# Nanobody design review: an ArsR/SmtB family transcription factor

The surface that the starting nanobody covered on its target, an ArsR/SmtB family transcription factor from Pseudonocardiaceae, was mostly helical. It consisted of a helix rich in alanine and leucine, the proline leading into it, and the end of a neighbouring helix, with charged residues around the edges.

Target sequence: MHDAMLAPERAIMTGMDAMRDDLLNRTDVFKALSDPVRLDLLVRIAAVDEISCTDLVADADVTASTVSYHVKILKAAELVAVRKQGRNYHYAAKPAALIEIAALLNLLATTKPARRTKHAA

Starting nanobody (VHH): QVQLQESGGGLVQAGGSLRLSCAASGRTDSIKAMGWFRKAPGKEREFVAAIDLRNGDAYYADSVKGRFAFSRDNAKNTVYLQMNSLKPEDTAVYYCVALSIEPVGRRSAELLVYWGQGTQVTVSS

Computed backbone of the complex, before any changes:
């Protein structure tokens, strides 16, 4: 019986179906990342351990209300955490949420035939 | 550059436990998260779990919630995945993954994904 001869197409389709389902479960993340101002804010937040709203406003040269609007969307997508300390807001990226998407995209970009050419004897 | 070394895989009976380790070395100060993917025979790699290295918050795929748990050695750039109540469908090569984020100028960051070599976990029925 030559299972290996029939498996490649089904294995490829099964693998792509599972990867597609993982990516589709993250469309809220892709929507959150689709705005250039919001993406810029996420990058600035992710570049440090934590940043105050005041520092982010000054650094990104946007209004506090603009920051609040975009951070609310990033928080809803679980890309940032918001910590209130007194009257001050502090923001931190949630890299554990980011690694899933980043690794899935990395796998899509690096999938090559050579990685699939080995056959068990 | 970052290197990841997995260990702790092996053969175990269904219902048993294993603890996977992943140690990061090299330029580790920009690593923000570490996690695990797995590849079962005939499947592509799928997400298992990830942990924020600063605060320890963890995220798990639904298929492993309640059975798998992260822990972390405080100073060694090493994360552990405790795998309990193992099932035959958990059989896979488990790959450590790390996410590095470094700013590049004002408006961009270098986002790099590093992969380990994989460690085999086999759960017999």
């Amino acid at each position: 019986m030559h299972d290996a001869m029939l498996a490649p197409e089904r294995a490829i389709m099964t693998g792509m179906d599972a990867m597609r389902d993982d990516l589709l479960n993250r469309t809220d993340v892709f929507k959150a990342l689709s705005d250039p101002v919001r993406l810029d804010l996420l990058v600035r937040i992710a570049a440090v351990d934590e940043i105050s709203c005041t520092d982010l406003v000054a650094d990104a040269d946007v209004t506090a209300s603009t920051v609040s609007y975009h951070v609310k969307i990033l928080k809803a997508a679980e890309l940032v955490a918001v910590r209130k300390q007194g009257r001050n807001y502090h923001y931190a990226a949630k890299p554990a949420a980011l690694i899933e998407i980043a690794a899935l995209l990395n796998l899509l970009a690096t999938t090559k035939p050579a990685r699939r050419t080995k056959h068990a004897a | 550059q970052v290197q990841l070394q997995e260990s702790g895989g092996g053969l175990v009976q269904a219902g048993g436990s294993l603890r996977l380790s992943c140690a990061a070395s090299g330029r580790t100060d920009s690593i923000k998260a570490m996690g695990w993917f797995r590849k079962a025979p005939g499947k592509e790699r799928e997400f298992v779990a990830a942990i924020d290295l600063r605060n320890g918050d963890a995220y798990y795929a639904d298929s492993v919630k309640g059975r798998f748990a992260f822990s972390r050695d405080n100073a060694k750039n090493t994360v552990y995945l405790q795998m309990n109540s193992l099932k035959p469908e958990d059989t896979a090569v488990y790959y450590c993954v790390a996410l590095s984020i470094e700013p590049v100028g004002r408006r961009s960051a270098e986002l790099l994904v590093y992969w380990g070599q994989g460690t085999q976990v086999t759960v017999s029925s």

Numbering runs sequentially along each chain and follows no antibody scheme. All structures and binding effects described here were computed, and none was measured in a laboratory. Each round made one or more swaps in the parent sequence, meaning the best design up to that point. Swaps always refer to the binder.

## The target helix following P95

Round 1 made A50V+L99Y+R107I. In CDR2, A50 had rested on target A96. In CDR3, L99 had lain against target L98 and I99, and R107 had sat near the like charge of target R44. In terms of predicted binding, this was a large step backward from the parent sequence. No reliable pose emerged, so there were no new contacts to inspect. The bulkier valine or tyrosine may have crowded the helix, but no single swap could be blamed.

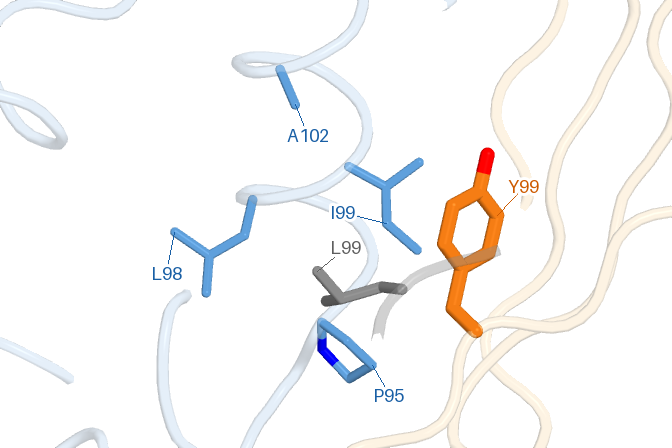
Binder swap L99Y near target P95, L98, I99 and A102, with the old side chain gray, the new one orange and target residues blue. Dashes in these pictures mark polar contacts in a single prediction; some don't hold up in repeat predictions, and the text doesn't count them.

Round 2 made Y59D+L99A+V113G. Y59 had hydrogen-bonded to target R26, L99 had met target L98 and I99, and V113 had covered target A102, A103 and N106. The swaps left an about equally good binder in the prediction and were not kept. The pose shifted: the new aspartate met target P95 and hydrogen-bonded to the backbone of A96, the alanine retained only target L98, and the glycine backbone bonded to target N106. Binder F37, F47 and A50 found new contacts, which may have offset those lost.

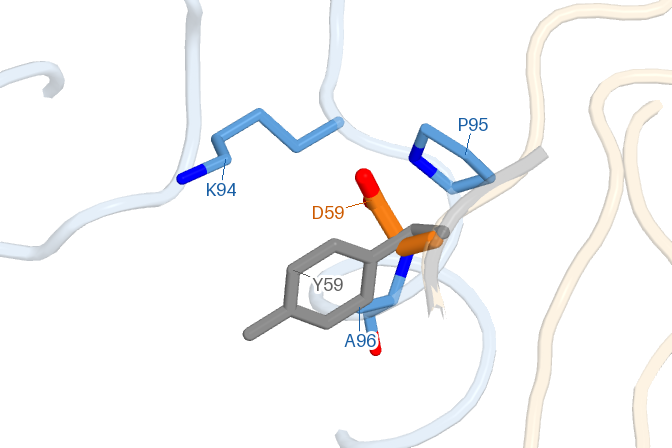
Y59D with target K94, P95 and A96, the old binder laid onto the new pose.

Round 3 made Y59P+E110S. Y59 had its hydrogen bond to target R26, while E110 in CDR3 had no lasting contact. With these swaps, predicted binding went up, and the variant became the parent sequence. P59 settled against target A96, and S110 grazed target T117 and K118. A compact nonpolar ring plausibly suited the small alanine, although the serine may have contributed as well.

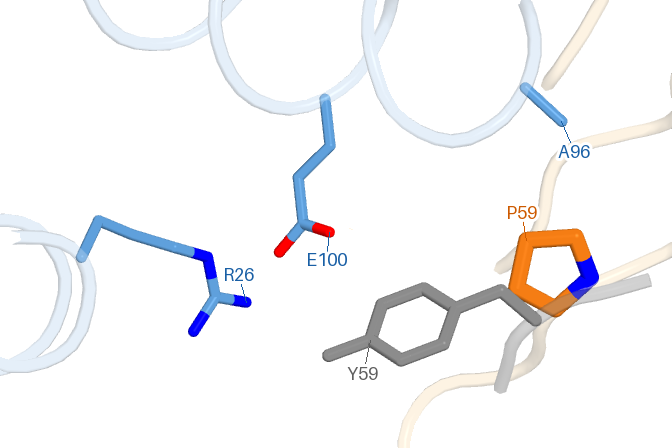
Y59P with target R26, A96 and E100.

Round 4 made V97T+L112H. At the base of CDR3, V97 had pressed against target I99, and farther along L112 had touched target T117. The takeaway was that computed binding held steady, so the parent sequence stayed. T97 kept the contact with target I99, probably because threonine has nearly the shape of valine. H112 made no persistent contact, suggesting that the one with target T117 mattered little.

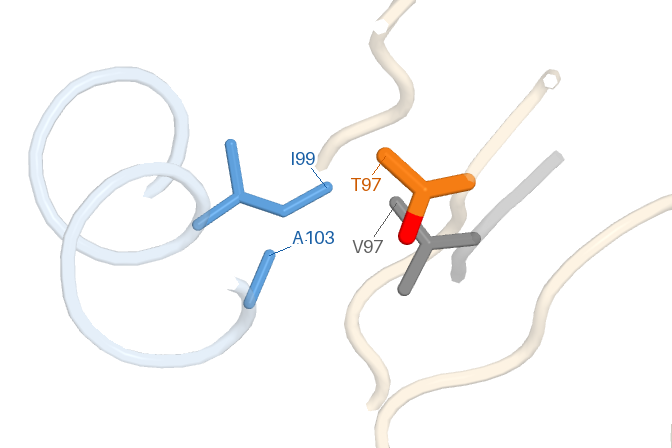
V97T with target I99 and A103.

## CDR3 and the target patch from V43 to A47

Round 5 made P103A+R106K+A109V. All had been marginal contacts: P103 with target A47, R106 with target R44 and D59, and A109 with target V43, A47 and H119. For predicted binding, the set was an improvement over the parent sequence and was carried forward. Binder A103 now sat firmly on target A47, and V109 on target V43 and A47, while K106 still only brushed target R44 and D59. Better coverage of this nonpolar patch was the likely reason, though the credit could not be divided.

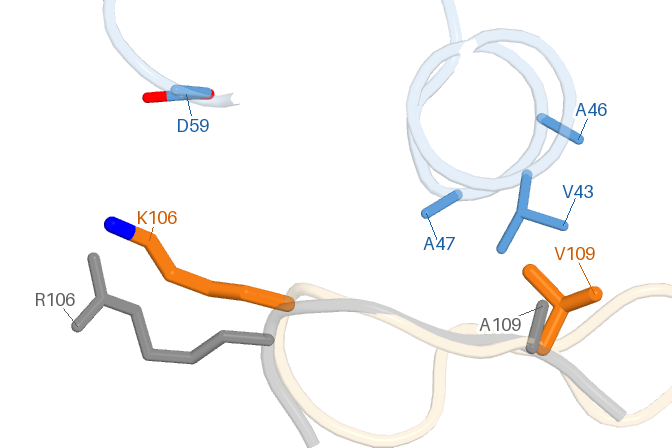
A109V and R106K with target V43, A46, A47 and D59.

Round 6 made G105S, at a CDR3 glycine with no regular target contact. The swap gave a stronger predicted binder, which became the parent sequence. S105 only skimmed target A47, too little to explain the gain. Serine allows fewer backbone conformations than glycine and may have steadied the loop.

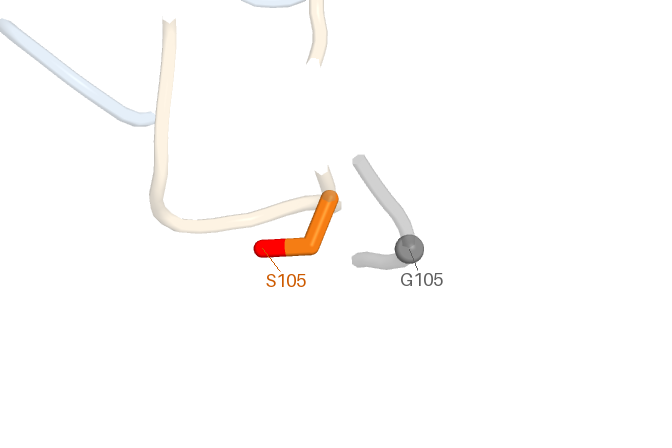
G105S, with no target residue close enough to be drawn.

Round 7 made K32I+R107N. K32 in CDR1 had leaned on target P95, and R107 by now lay against target R44. With both replaced, predicted binding went down sharply, and the variant was dropped. It could not be placed on the target with confidence. Arginines can stack despite their shared charge, so R107 may have been useful. However, both here and in round 1 it was replaced alongside other residues, leaving its role unproven.

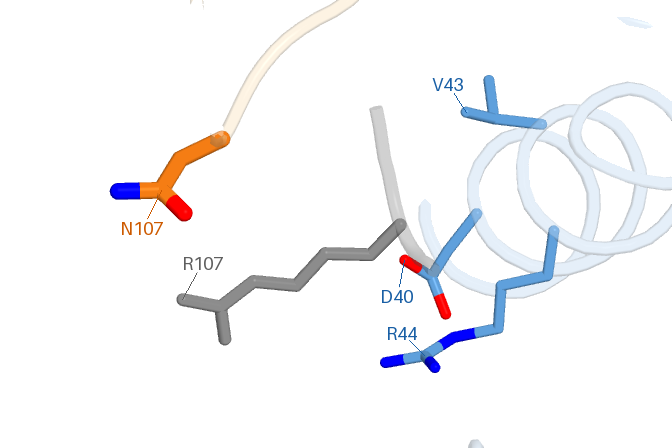
R107N with target D40, V43 and R44, the variant laid onto the earlier design's pose.

Round 8 made V104R+L112T, at CDR3 positions that had no consistent target contact in the parent sequence. Here modelled binding improved, and both swaps were kept. Neither R104 nor T112 engaged the target steadily, so the contacts did not explain the result. Polar side chains may simply have suited these parts of the loop.

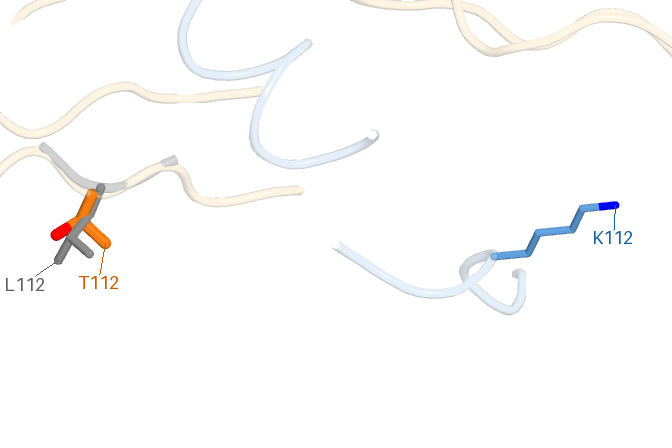
L112T with target K112.

Round 9 made V109I. The valine had been nestled against target V43, A46 and A47. In terms of predicted binding, the swap was neither a gain nor a loss, and valine was retained. Isoleucine reached the same residues. Both side chains are nonpolar and branch close to the backbone, and the extra carbon apparently added nothing useful.

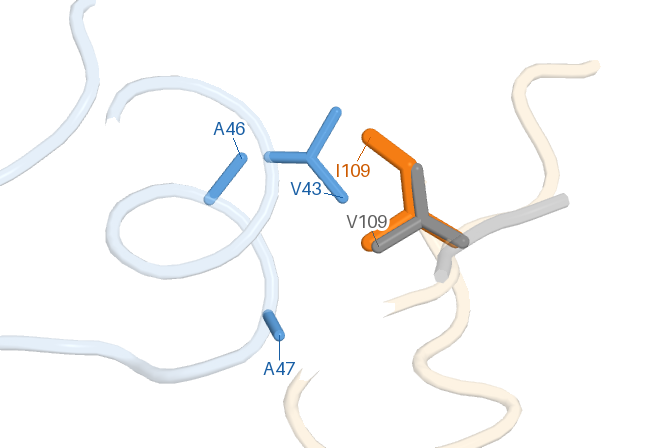
V109I with target V43, A46 and A47.

Round 10 made S105N+V109N. S105 had lightly touched target A47, and V109 had covered target V43, A46 and A47. The pair left a much weaker binder in the prediction and was discarded. N105 lost contact, while N109 hydrogen-bonded to the backbone of target V43 and stayed against A47. Binder A103 came away from target A47, binder R107 left target R44, and a salt bridge that binder K106 had formed with target D59 broke. The new hydrogen bond apparently could not make up for this wider disruption, which either swap might have caused.

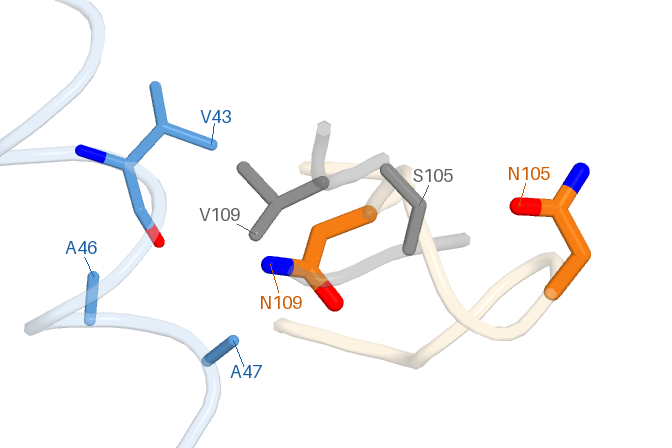
V109N and S105N with target V43, A46 and A47.

## The base and loop of CDR3

Round 11 made V97W, replacing the valine that rested on target I99. Predicted binding fell steeply, and the parent sequence stood. The variant had no dependable pose. Since the similarly sized threonine had been tolerated in round 4, the likely problem was bulk, with too little room for tryptophan against the helix.

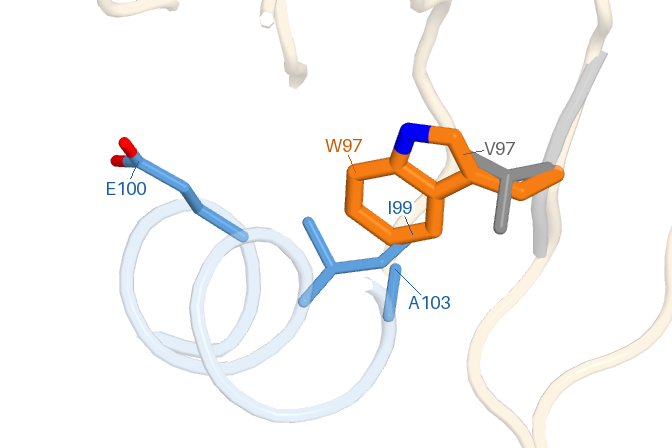
V97W with target I99, E100 and A103, the variant laid onto the earlier design's pose.

Round 12 made V109Y, again at the valine on target V43, A46 and A47. Computed binding deteriorated greatly, and the swap was set aside. Tyrosine touched target V43, R44 and A47, but the pose moved. Binder K32 gained a hydrogen bond to the backbone of target A47, and binder I101 met target A46 and A47, while binder A103, K106 and R107 lost the same contacts as in round 10. The ring was probably too large for a site that had accepted valine and isoleucine.

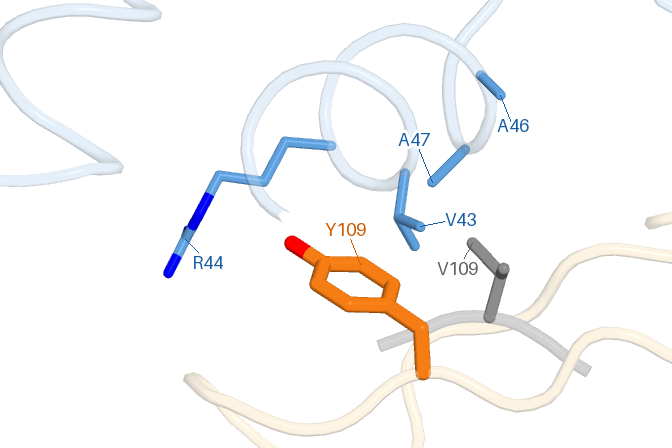
V109Y with target V43, R44, A46 and A47.

Round 13 made A98Y, at an alanine that had only grazed target I99. For predicted binding this was a step backward from the parent sequence, and it was not adopted. Tyrosine likewise made only a glancing contact with target I99, so the contacts offered no explanation. Its bulk may have disturbed the base of CDR3.

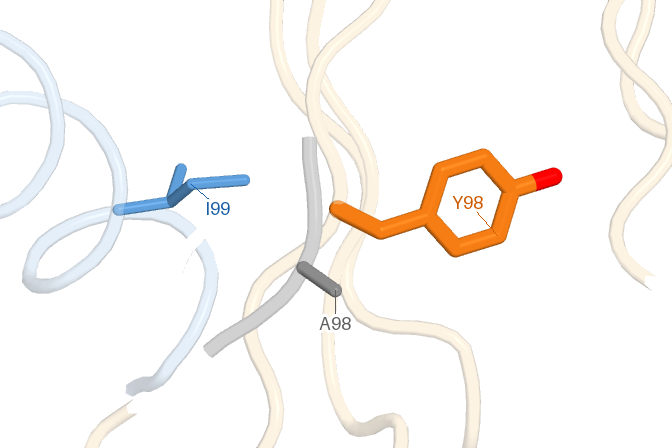
A98Y with target I99.

Round 14 made L99D+S105P. L99 had lain on target L98 and I99, and S105 at the edge of target A47. The result was a far weaker predicted binder, which was rejected. No credible pose was found. Burying a charge against nonpolar side chains is costly, and proline could have bent the loop unfavorably, so either swap might have been responsible.

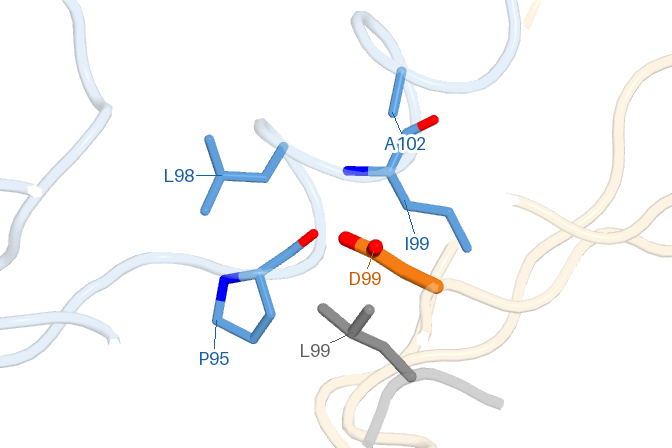
L99D with target P95, L98, I99 and A102.

Round 15 made I101L+S105D+K106I. I101 had brushed target A46, P95 and L98, S105 had skimmed target A47, and K106 had formed the salt bridge with target D59. With these swaps, predicted binding dropped a long way, and none was kept. L101 faintly touched only target A46, D105 stayed marginal to target A47, and I106 lay loosely near target V43, R44, A47 and D59. Losing the salt bridge while adding a negative charge to the loop was a plausible cause, though neither change was isolated.

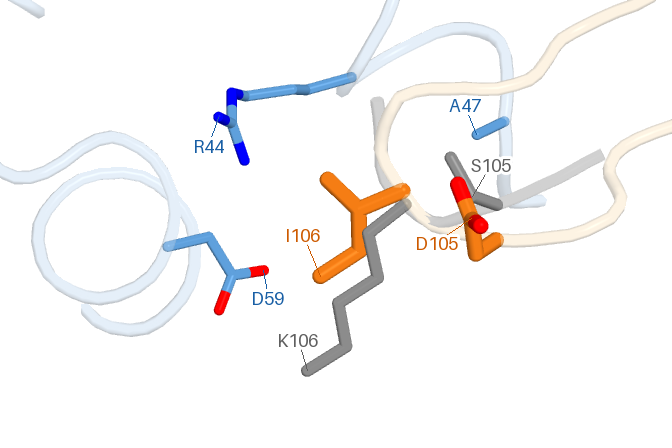
K106I and S105D with target R44, A47 and D59.

Round 16 made A33L+A98L+L99N. A33 in CDR1 had fitted against target P95 and I99, A98 had grazed target I99, and L99 had covered target L98 and I99. Modelled binding deteriorated severely, and the parent sequence was retained. No trustworthy pose resulted. The larger side chains may have crowded the interface around target I99, and asparagine was probably a poor match for that nonpolar surface.

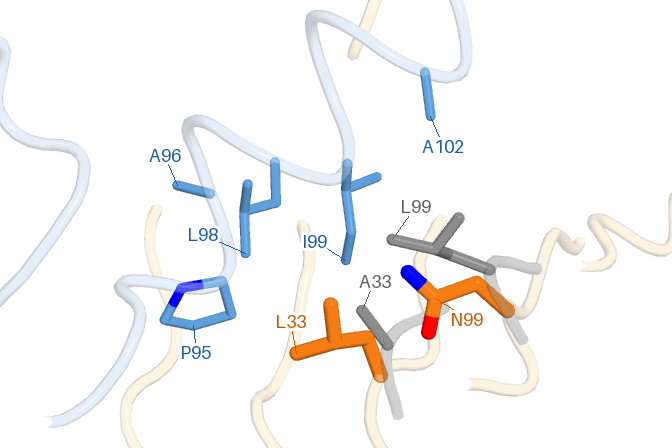
A33L and L99N with target P95, A96, L98, I99 and A102.

## The whole interface

The best design came from round 8 and carried Y59P+P103A+V104R+G105S+R106K+A109V+E110S+L112T. It was predicted to bind far better than the starting nanobody, and its interface was modelled with confidence.

Final sequence: QVQLQESGGGLVQAGGSLRLSCAASGRTDSIKAMGWFRKAPGKEREFVAAIDLRNGDAPYADSVKGRFAFSRDNAKNTVYLQMNSLKPEDTAVYYCVALSIEARSKRSVSLTVYWGQGTQVTVSS

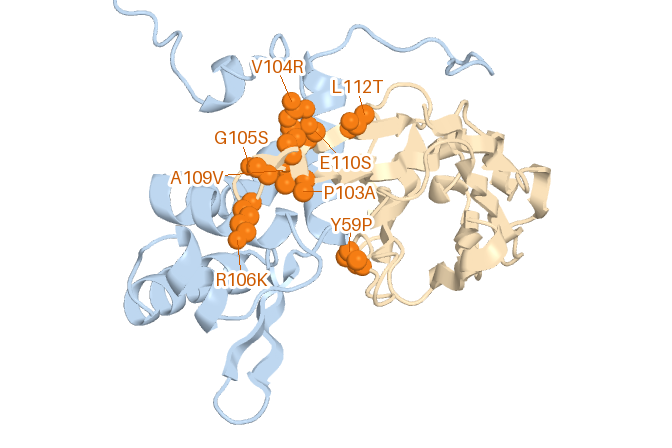
The final complex, with the target pale blue, the binder pale orange and side chains that differ from the start as orange spheres.

## What this target wants from a binder

The predictions favored a close, largely nonpolar fit over target P95, A96, L98 and I99, supplied by binder K32, A33, A50, P59, V97 and L99. Position 97 accepted valine or threonine, and position 98 did better as alanine than as tyrosine. At binder position 99, alanine was tolerated in a shifted pose, whereas tyrosine, aspartate and asparagine appeared only in combinations that fared much worse. Farther along the helix, binder F37, V113 and W115 covered the stretch from target A102 to L107, although the aromatic residues were never varied.

At target V43, A46 and A47, the predictions favored valine or isoleucine at binder position 109, supported by alanine at 103 and serine in place of glycine at 105. The best design also held binder K106 opposite target D59 and binder R107 against target R44, and retained polar residues at 104, 110 and 112, though none of these was tested alone.

The clearest thing to avoid was aromatic bulk at binder positions 97, 98 and 109, each of which lowered predicted binding by itself. With less certainty, the predictions also argued against polar side chains at 99 and 109, and against removing the positive residues at 106 and 107.